Mutating a nanobody against a large polyvalent protein associated domain-containing protein

The starting design is a 115-residue nanobody modelled against a mostly helical surface of its target, a large polyvalent protein associated domain-containing protein.

Starting nanobody: QVQLQESGGGLVQAGGSLRLSCAASGSISSFNSMTWYRQAPGKQREWVATMYPLIGNAYASSVEGRFTLSRDNAKNTVYLQMNSLKPEDTAVYYCNLRTADGNYWGQGTQVTVSS

Target: MSVTAEATRAIKKELKVLYPELKFSVSMRDYSVVNVILKEGDIDFKQYKTKEGEIYYTDDKRDYFNVNDCHIDSHWKGLARKIFKDILQIIYKHCGRHYDRNAGDMGADYAGWNYFIRVSVGSWCEPYVKKG

Predicted structure:
């Protein structure tokens, strides 16, 4: 499996079923990057930061942020942790294995990412719209 | 096709513990997530906890630190260990299994926490 137009449509469809009150944009670039943007919803993500998350996500005035998908557990708690993990799991389901430690690895330091993931809440020109 | 069976509910005093089980009747070679929800009479269904086999677990804020997920792969069973129970935890608890092939629900098990 890989990052394809069919996979991005399936991801968006499944996210809509799971979170009908949230609005997502799902896209891909060059069959190697999957982008998931949470555009609007009824959730205030600030309340779900851990202490480490508060340190990492310091720009409280900005109406968007990029989710560090490698540190969801250390940065997020409660419902935000669930939402971001659901997004990742649904991406893995449709795009396949994200990391293969030994794929193409000729040395100990080589990373085996099969594709790249970008998850954000809002975007630069289109901030997250909190409803309610 | 997968059928789910919850068990382990019952009556317990506040501060006590219960362990809920969600057993799958069919083969589950892999699953995407298994989620516990609960519903008290007259209230909306509330998310409790989710197990993601590959990326770790998530817990609702109201239960974090008191409830713990675990699994027994040989028995195709996921457990919810519930400690320091409060009257507010009183509800019917449901398990939900999401797989590549489907989205399956159990029938629920009643948990009642008396003061």
């Amino acid at each position: 499996m890989s990052v394809t137009a069919e996979a991005t449509r399936a991801i968006k469809k499944e996210l809509k079923v799971l979170y009908p009150e949230l609005k997502f944009s799902v896209s891909m670039r060059d069959y190697s990057v999957v982008n998931v943007i949470l555009k609007e919803g009824d959730i205030d993500f600030k309340q779900y930061k851990t202490k480490e998350g508060e340190i990492y996500y310091t720009d409280d005035k900005r109406d968007y942020f990029n989710v560090n998908d490698c540190h969801i557990d250390s940065h997020w708690k409660g419902l935000a942790r669930k939402i971001f993990k659901d997004i990742l799991q649904i991406i893995y389901k449709h795009c396949g294995r994200h990391y293969d430690r030994n794929a193409g690895d000729m040395g100990a330091d080589y990373a085996g990412w099969n594709y790249f993931i970008r998850v954000s809440v809002g975007s630069w020109c289109e901030p997250y719209v909190k409803k309610g | 096709q997968v059928q789910l069976q919850e068990s382990g509910g019952g009556l317990v005093q506040a501060g006590g513990s219960l362990r809920l089980s969600c057993a799958a009747s069919g083969s589950i070679s892999s699953f995407n997530s298994m989620t516990w929800y609960r519903q008290a009479p007259g209230k909306q269904r509330e998310w409790v906890a989710t197990m993601y086999p590959l990326i770790g677990n998530a817990y609702a804020s109201s239960v974090e630190g008191r409830f713990t997920l675990s699994r027994d792969n040989a028995k195709n069973t996921v457990y919810l260990q519930m400690n320091s129970l409060k009257p507010e935890d009183t509800a019917v608890y449901y398990c939900n299994l999401r797989t590549a092939d489907g989205n399956y629900w159990g029938q629920g098990t009643q948990v009642t926490v008396s003061s």

Residues are numbered sequentially along each chain, not by an antibody scheme. The binder's CDR2 lies along target Arg81 to Gln89, with framework Trp47 against target Lys82 and CDR1 Asn32 against Gln89, while CDR3 reaches target Glu14. Every structure and outcome here is a computed prediction, and none has been measured. Each step mutates the parent, meaning the best design so far.

Which direction does predicted binding move with R98M? Upward. In CDR3, Arg98 forms a salt bridge with target Glu14, whereas Met98 rests against target Leu18. The binder shifts: its Asn32 leaves Gln89 to hydrogen-bond with target Glu14 and Lys93, and its Thr35 meets target Lys82, though CDR2 gives up some contact with Arg81 and Lys85. The hydrophobic contact and new seating may together outweigh the lost charge pair. This design becomes the parent.

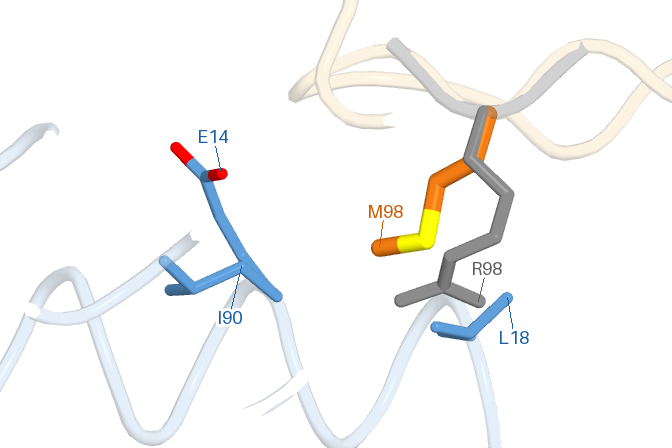
R98M near target Glu14, Leu18 and Ile90, with the old binder laid onto the new pose, the old side chain in gray, the new one in orange and target residues in blue. The close-ups each come from a single predicted structure, whose polar contacts are dashed; the text counts only contacts that most of the models share.

Should P53T be avoided? Not necessarily; it is predicted to be neutral. Pro53 in CDR2 only grazes target Gln89, while Thr53 hydrogen-bonds to it, as does the backbone of binder Asn32. However, the binder loses contacts with target Glu14 and Leu88, so gains and losses may cancel. Pro53 stays.

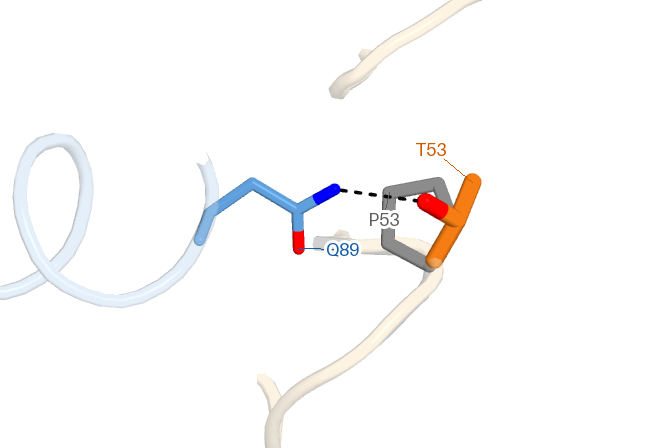
P53T beside target Gln89.

Would L54G leave the nanobody binding any differently from the parent? Yes, more weakly, by prediction. Leu54 in CDR2 lies against target Gln89, Tyr92 and Lys93, and its backbone hydrogen-bonds to Gln89. Gly54 keeps no lasting contact, and the binder moves, breaking the bonds from its Asn32 to target Glu14 and Lys93. Other contacts form, but they apparently cannot replace the leucine as an anchor. The parent stands.

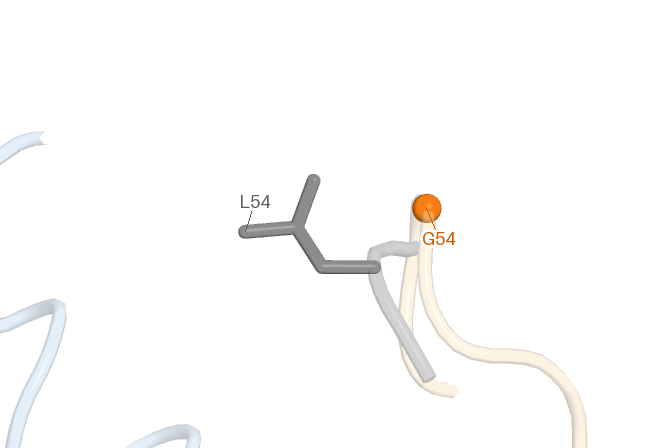
L54G, with the old binder laid onto the new pose and no target residue near enough to draw.

Which direction does the computed affinity move with A58D? Upward. Ala58 in CDR2 simply touches target Lys85. Asp58 keeps that contact and adds salt bridges to target Arg81 and Lys85. It also comes close to the target's negative Asp73, but attraction to the basic residues seems to outweigh that repulsion. Asp58 joins Met98 in the parent.

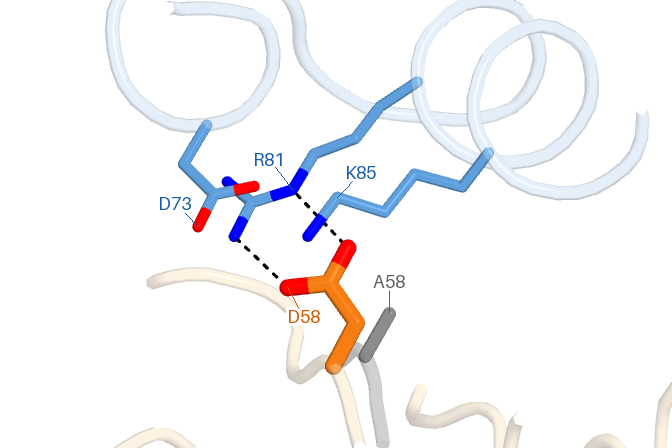
A58D among target Asp73, Arg81 and Lys85.

Does G102A strengthen binding? No, modelled binding stays about the same. Gly102 in CDR3 brushes target Val17 and Leu18, and Ala102 brushes only Val17. The added methyl group probably buries too little surface to matter, and it is not kept.

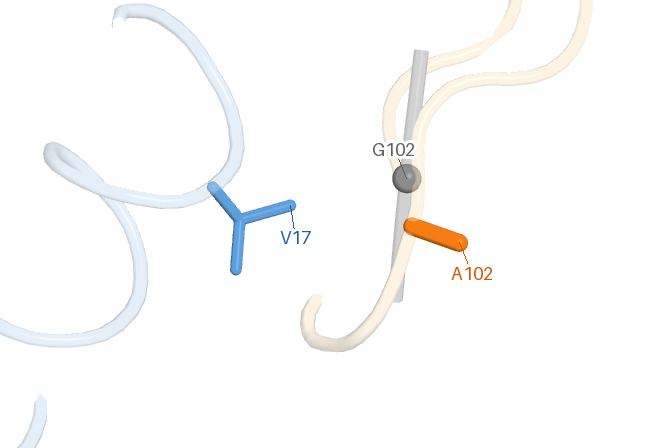
G102A beside target Val17.

Which way does binding move with D101N? Nowhere; the prediction stays flat. Aspartate and asparagine at this CDR3 position both make only glancing contact with target Val17, suggesting that the charge contributes little. The parent keeps Asp101.

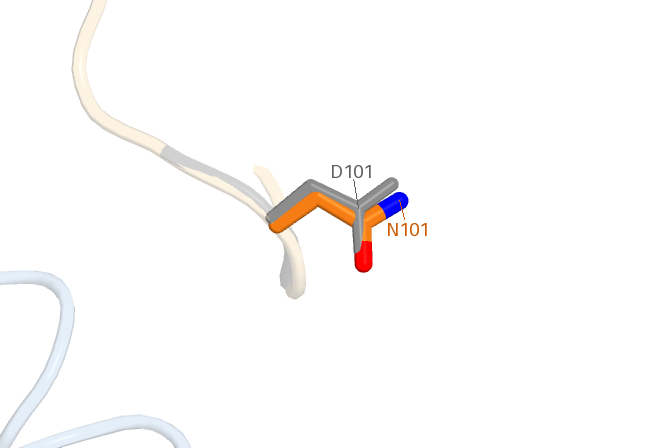
D101N, with no target residue near enough to draw.

Should L54G be avoided now that the parent carries Asp58? Yes, predicted binding drops. Glycine again gives up the leucine's hold on target Gln89, Tyr92 and Lys93. The binder shifts, and its Asn32 trades target Glu14 and Lys93 for Gln89. The added salt bridges do not appear to make Leu54 dispensable, so it stays.

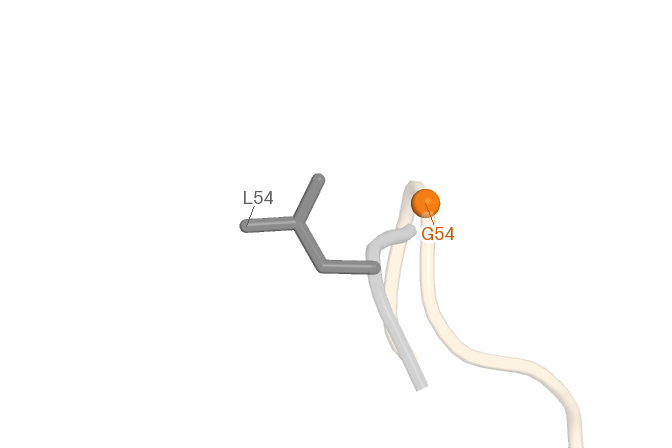
L54G in the Asp58 background, with the old binder laid onto the new pose and no target residue near enough to draw.

Would I55F make the nanobody bind any differently? Yes, it is expected to bind more weakly. Ile55 in CDR2 nestles against target Lys85, Leu88, Gln89 and Tyr92, and Phe55 touches the same residues. Elsewhere, binder Tyr59 loses its backbone hydrogen bond to target Arg81, while binder Asn103 gains one to the backbone of target Leu18. These contacts do not clearly explain the decline, though the larger, flat ring may fit less comfortably. Ile55 is retained.

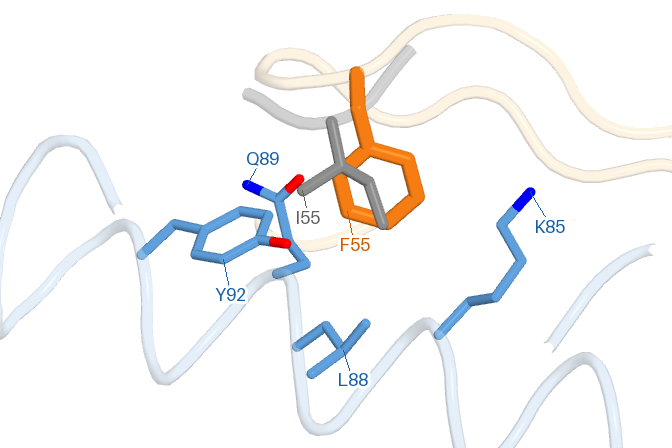
I55F against target Lys85, Leu88, Gln89 and Tyr92.

Which direction does predicted affinity move with Y59K? Nowhere; it stays put. Tyr59 in CDR2 hydrogen-bonds to target Arg81 through its backbone, and Lys59 does the same, which probably explains why the side chain matters little. The parent is unchanged.

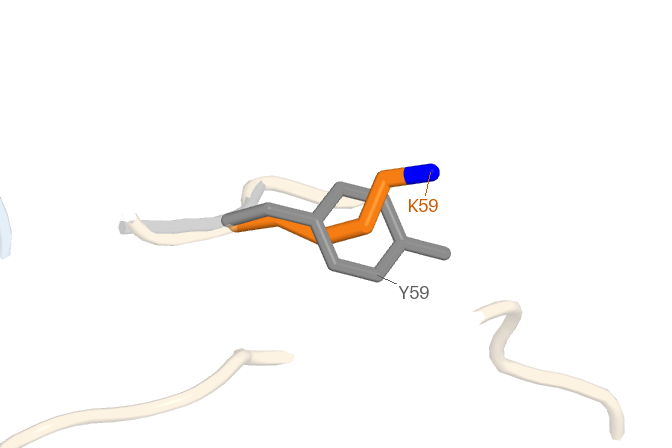
Y59K, with no target residue close enough to show.

Does Y59V strengthen binding? No, computed binding is much the same. Valine also preserves the backbone bond to target Arg81, and a new backbone hydrogen bond from binder Ile55 to target Gln89 brings no evident benefit. Tyr59 remains, at a position that seems to accept quite different side chains.

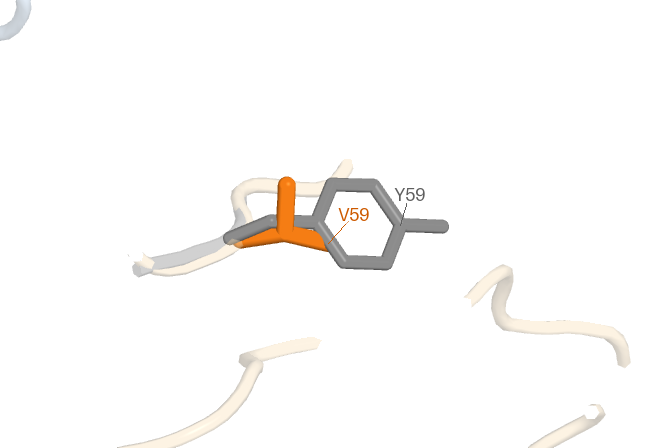
Y59V, with no target residue within drawing range.

Which direction does modelled binding move with M98H? Upward. Met98 lies against target Leu18 and Tyr19. His98 leaves Tyr19 but keeps Leu18, settles against target Glu14 and hydrogen-bonds to its backbone. Binder Asn103 also meets target Val17 and Leu18, and framework Tyr37 bonds to target Lys82, although binder Tyr59 releases Arg81. Histidine may suit this partly polar patch because its ring can both pack and hydrogen-bond. The new parent carries His98 and Asp58.

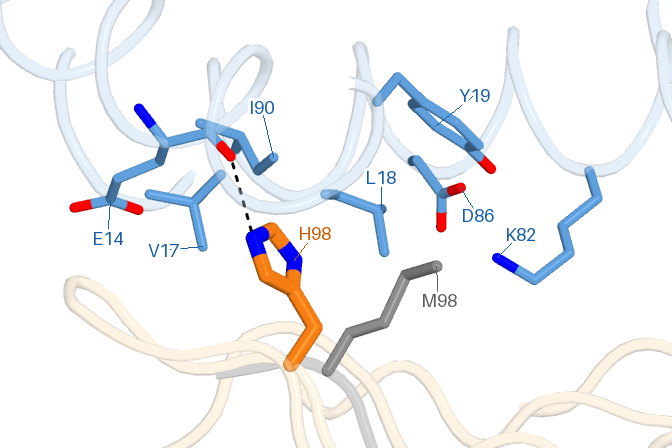
M98H with target Glu14, Val17, Leu18, Tyr19, Lys82, Asp86 and Ile90.

Should D58Y be avoided? Yes, predicted binding falls sharply. Asp58 pairs with target Arg81 and Lys85, whereas the tyrosine variant cannot be placed reliably on the target, so its contacts are unknown. Lost charge and added bulk are both plausible causes, since the small, neutral alanine still allowed a defined pose in earlier designs. Asp58 stays.

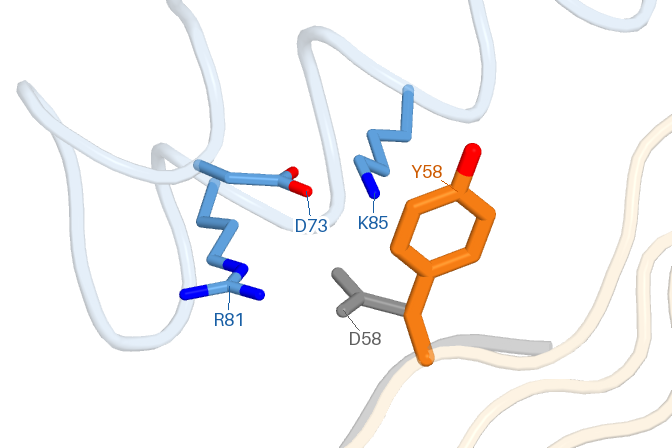
D58Y laid onto the parent's pose, near target Asp73, Arg81 and Lys85.

Would L54R leave binding any different from the parent's? Yes, it is predicted to be weaker. Like leucine, Arg54 contacts target Gln89, Tyr92 and Lys93 and keeps the backbone bond to Gln89, so the contacts offer no explanation. A positive charge beside Lys93 may be unfavorable. The mutation is dropped.

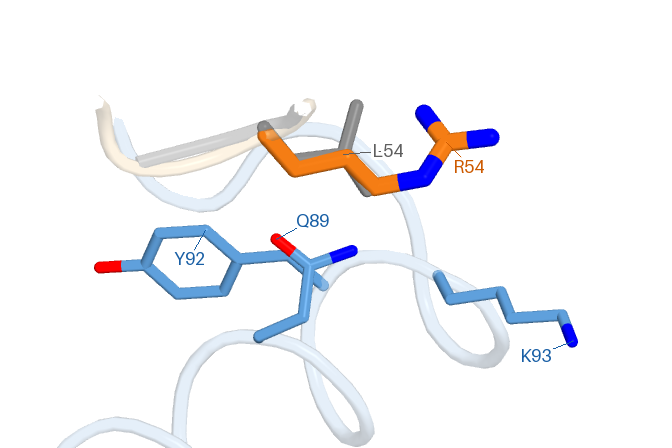
L54R against target Gln89, Tyr92 and Lys93.

Which way does expected affinity move with I55S? Downward. In this parent, Ile55 sits against target Lys85, Gln89 and Tyr92, while Ser55 offers only a hydrogen bond to Gln89. Binder Tyr37 and Tyr52 also lose their hydrogen bonds to target Lys82, though binder Asn103 gains one to the backbone of target Leu18. The new polar contacts seem a poor exchange for nonpolar packing, and Ile55 stays.

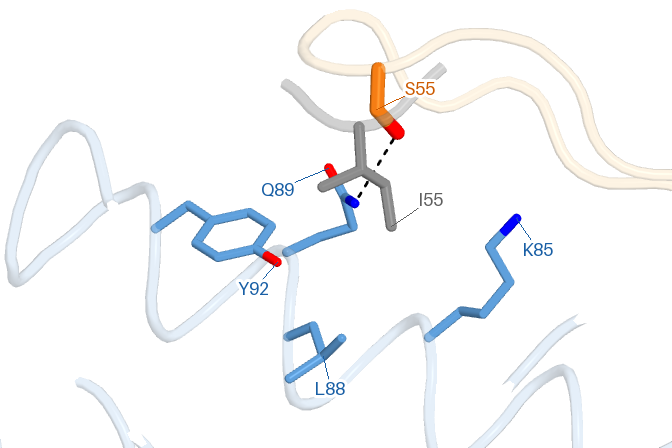
I55S near target Lys85, Leu88, Gln89 and Tyr92.

Does L54P strengthen binding? No, predicted binding gets far weaker. Where Leu54 holds target Gln89, Tyr92 and Lys93, the proline variant yields no trustworthy arrangement to inspect. Proline lacks a backbone NH and restricts loop shape, so it may disrupt the bond to Gln89 or distort CDR2. The parent keeps Leu54.

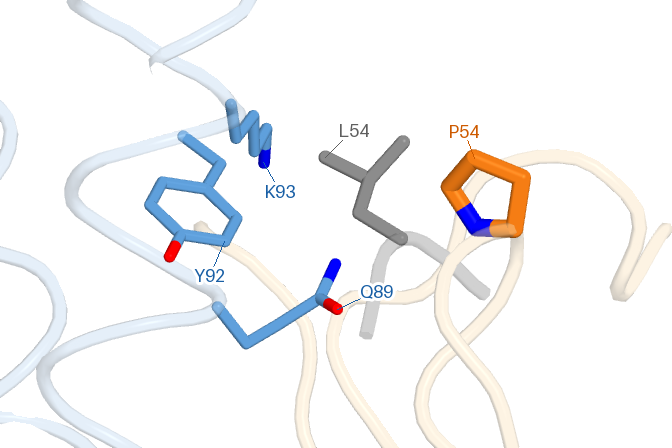
L54P laid onto the parent's pose, near target Gln89, Tyr92 and Lys93.

The best design overall carries A58D and R98H, the latter reached by way of methionine. Its interface is modelled with confidence, and its predicted binding is far better than the starting design's.

Final nanobody: QVQLQESGGGLVQAGGSLRLSCAASGSISSFNSMTWYRQAPGKQREWVATMYPLIGNDYASSVEGRFTLSRDNAKNTVYLQMNSLKPEDTAVYYCNLHTADGNYWGQGTQVTVSS

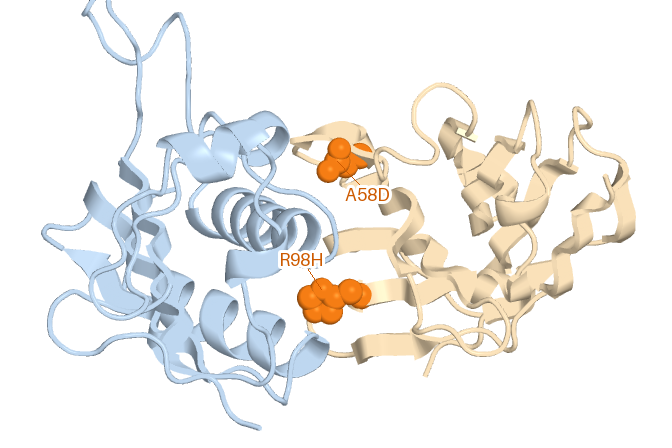
The final complex, with the target in pale blue, the binder in pale orange and side chains that differ from the start as orange spheres.

Against this target, the predictions favor a small acidic side chain at binder position 58, facing target Arg81 and Lys85, and aliphatic side chains at 54 and 55, around target Gln89 and Tyr92. At binder position 98, beside target Glu14 and Leu18, they prefer histidine to methionine and methionine to arginine. Binder Asn32, Thr35, Tyr37, Trp47, Tyr52, Ala100 and Asn103 complete the modelled interface, but their preferences are untested. The mutations tried at 53, 59, 101 and 102 make little difference. The predictions argue against glycine or arginine at 54, phenylalanine or serine at 55, and above all proline at 54 or tyrosine at 58.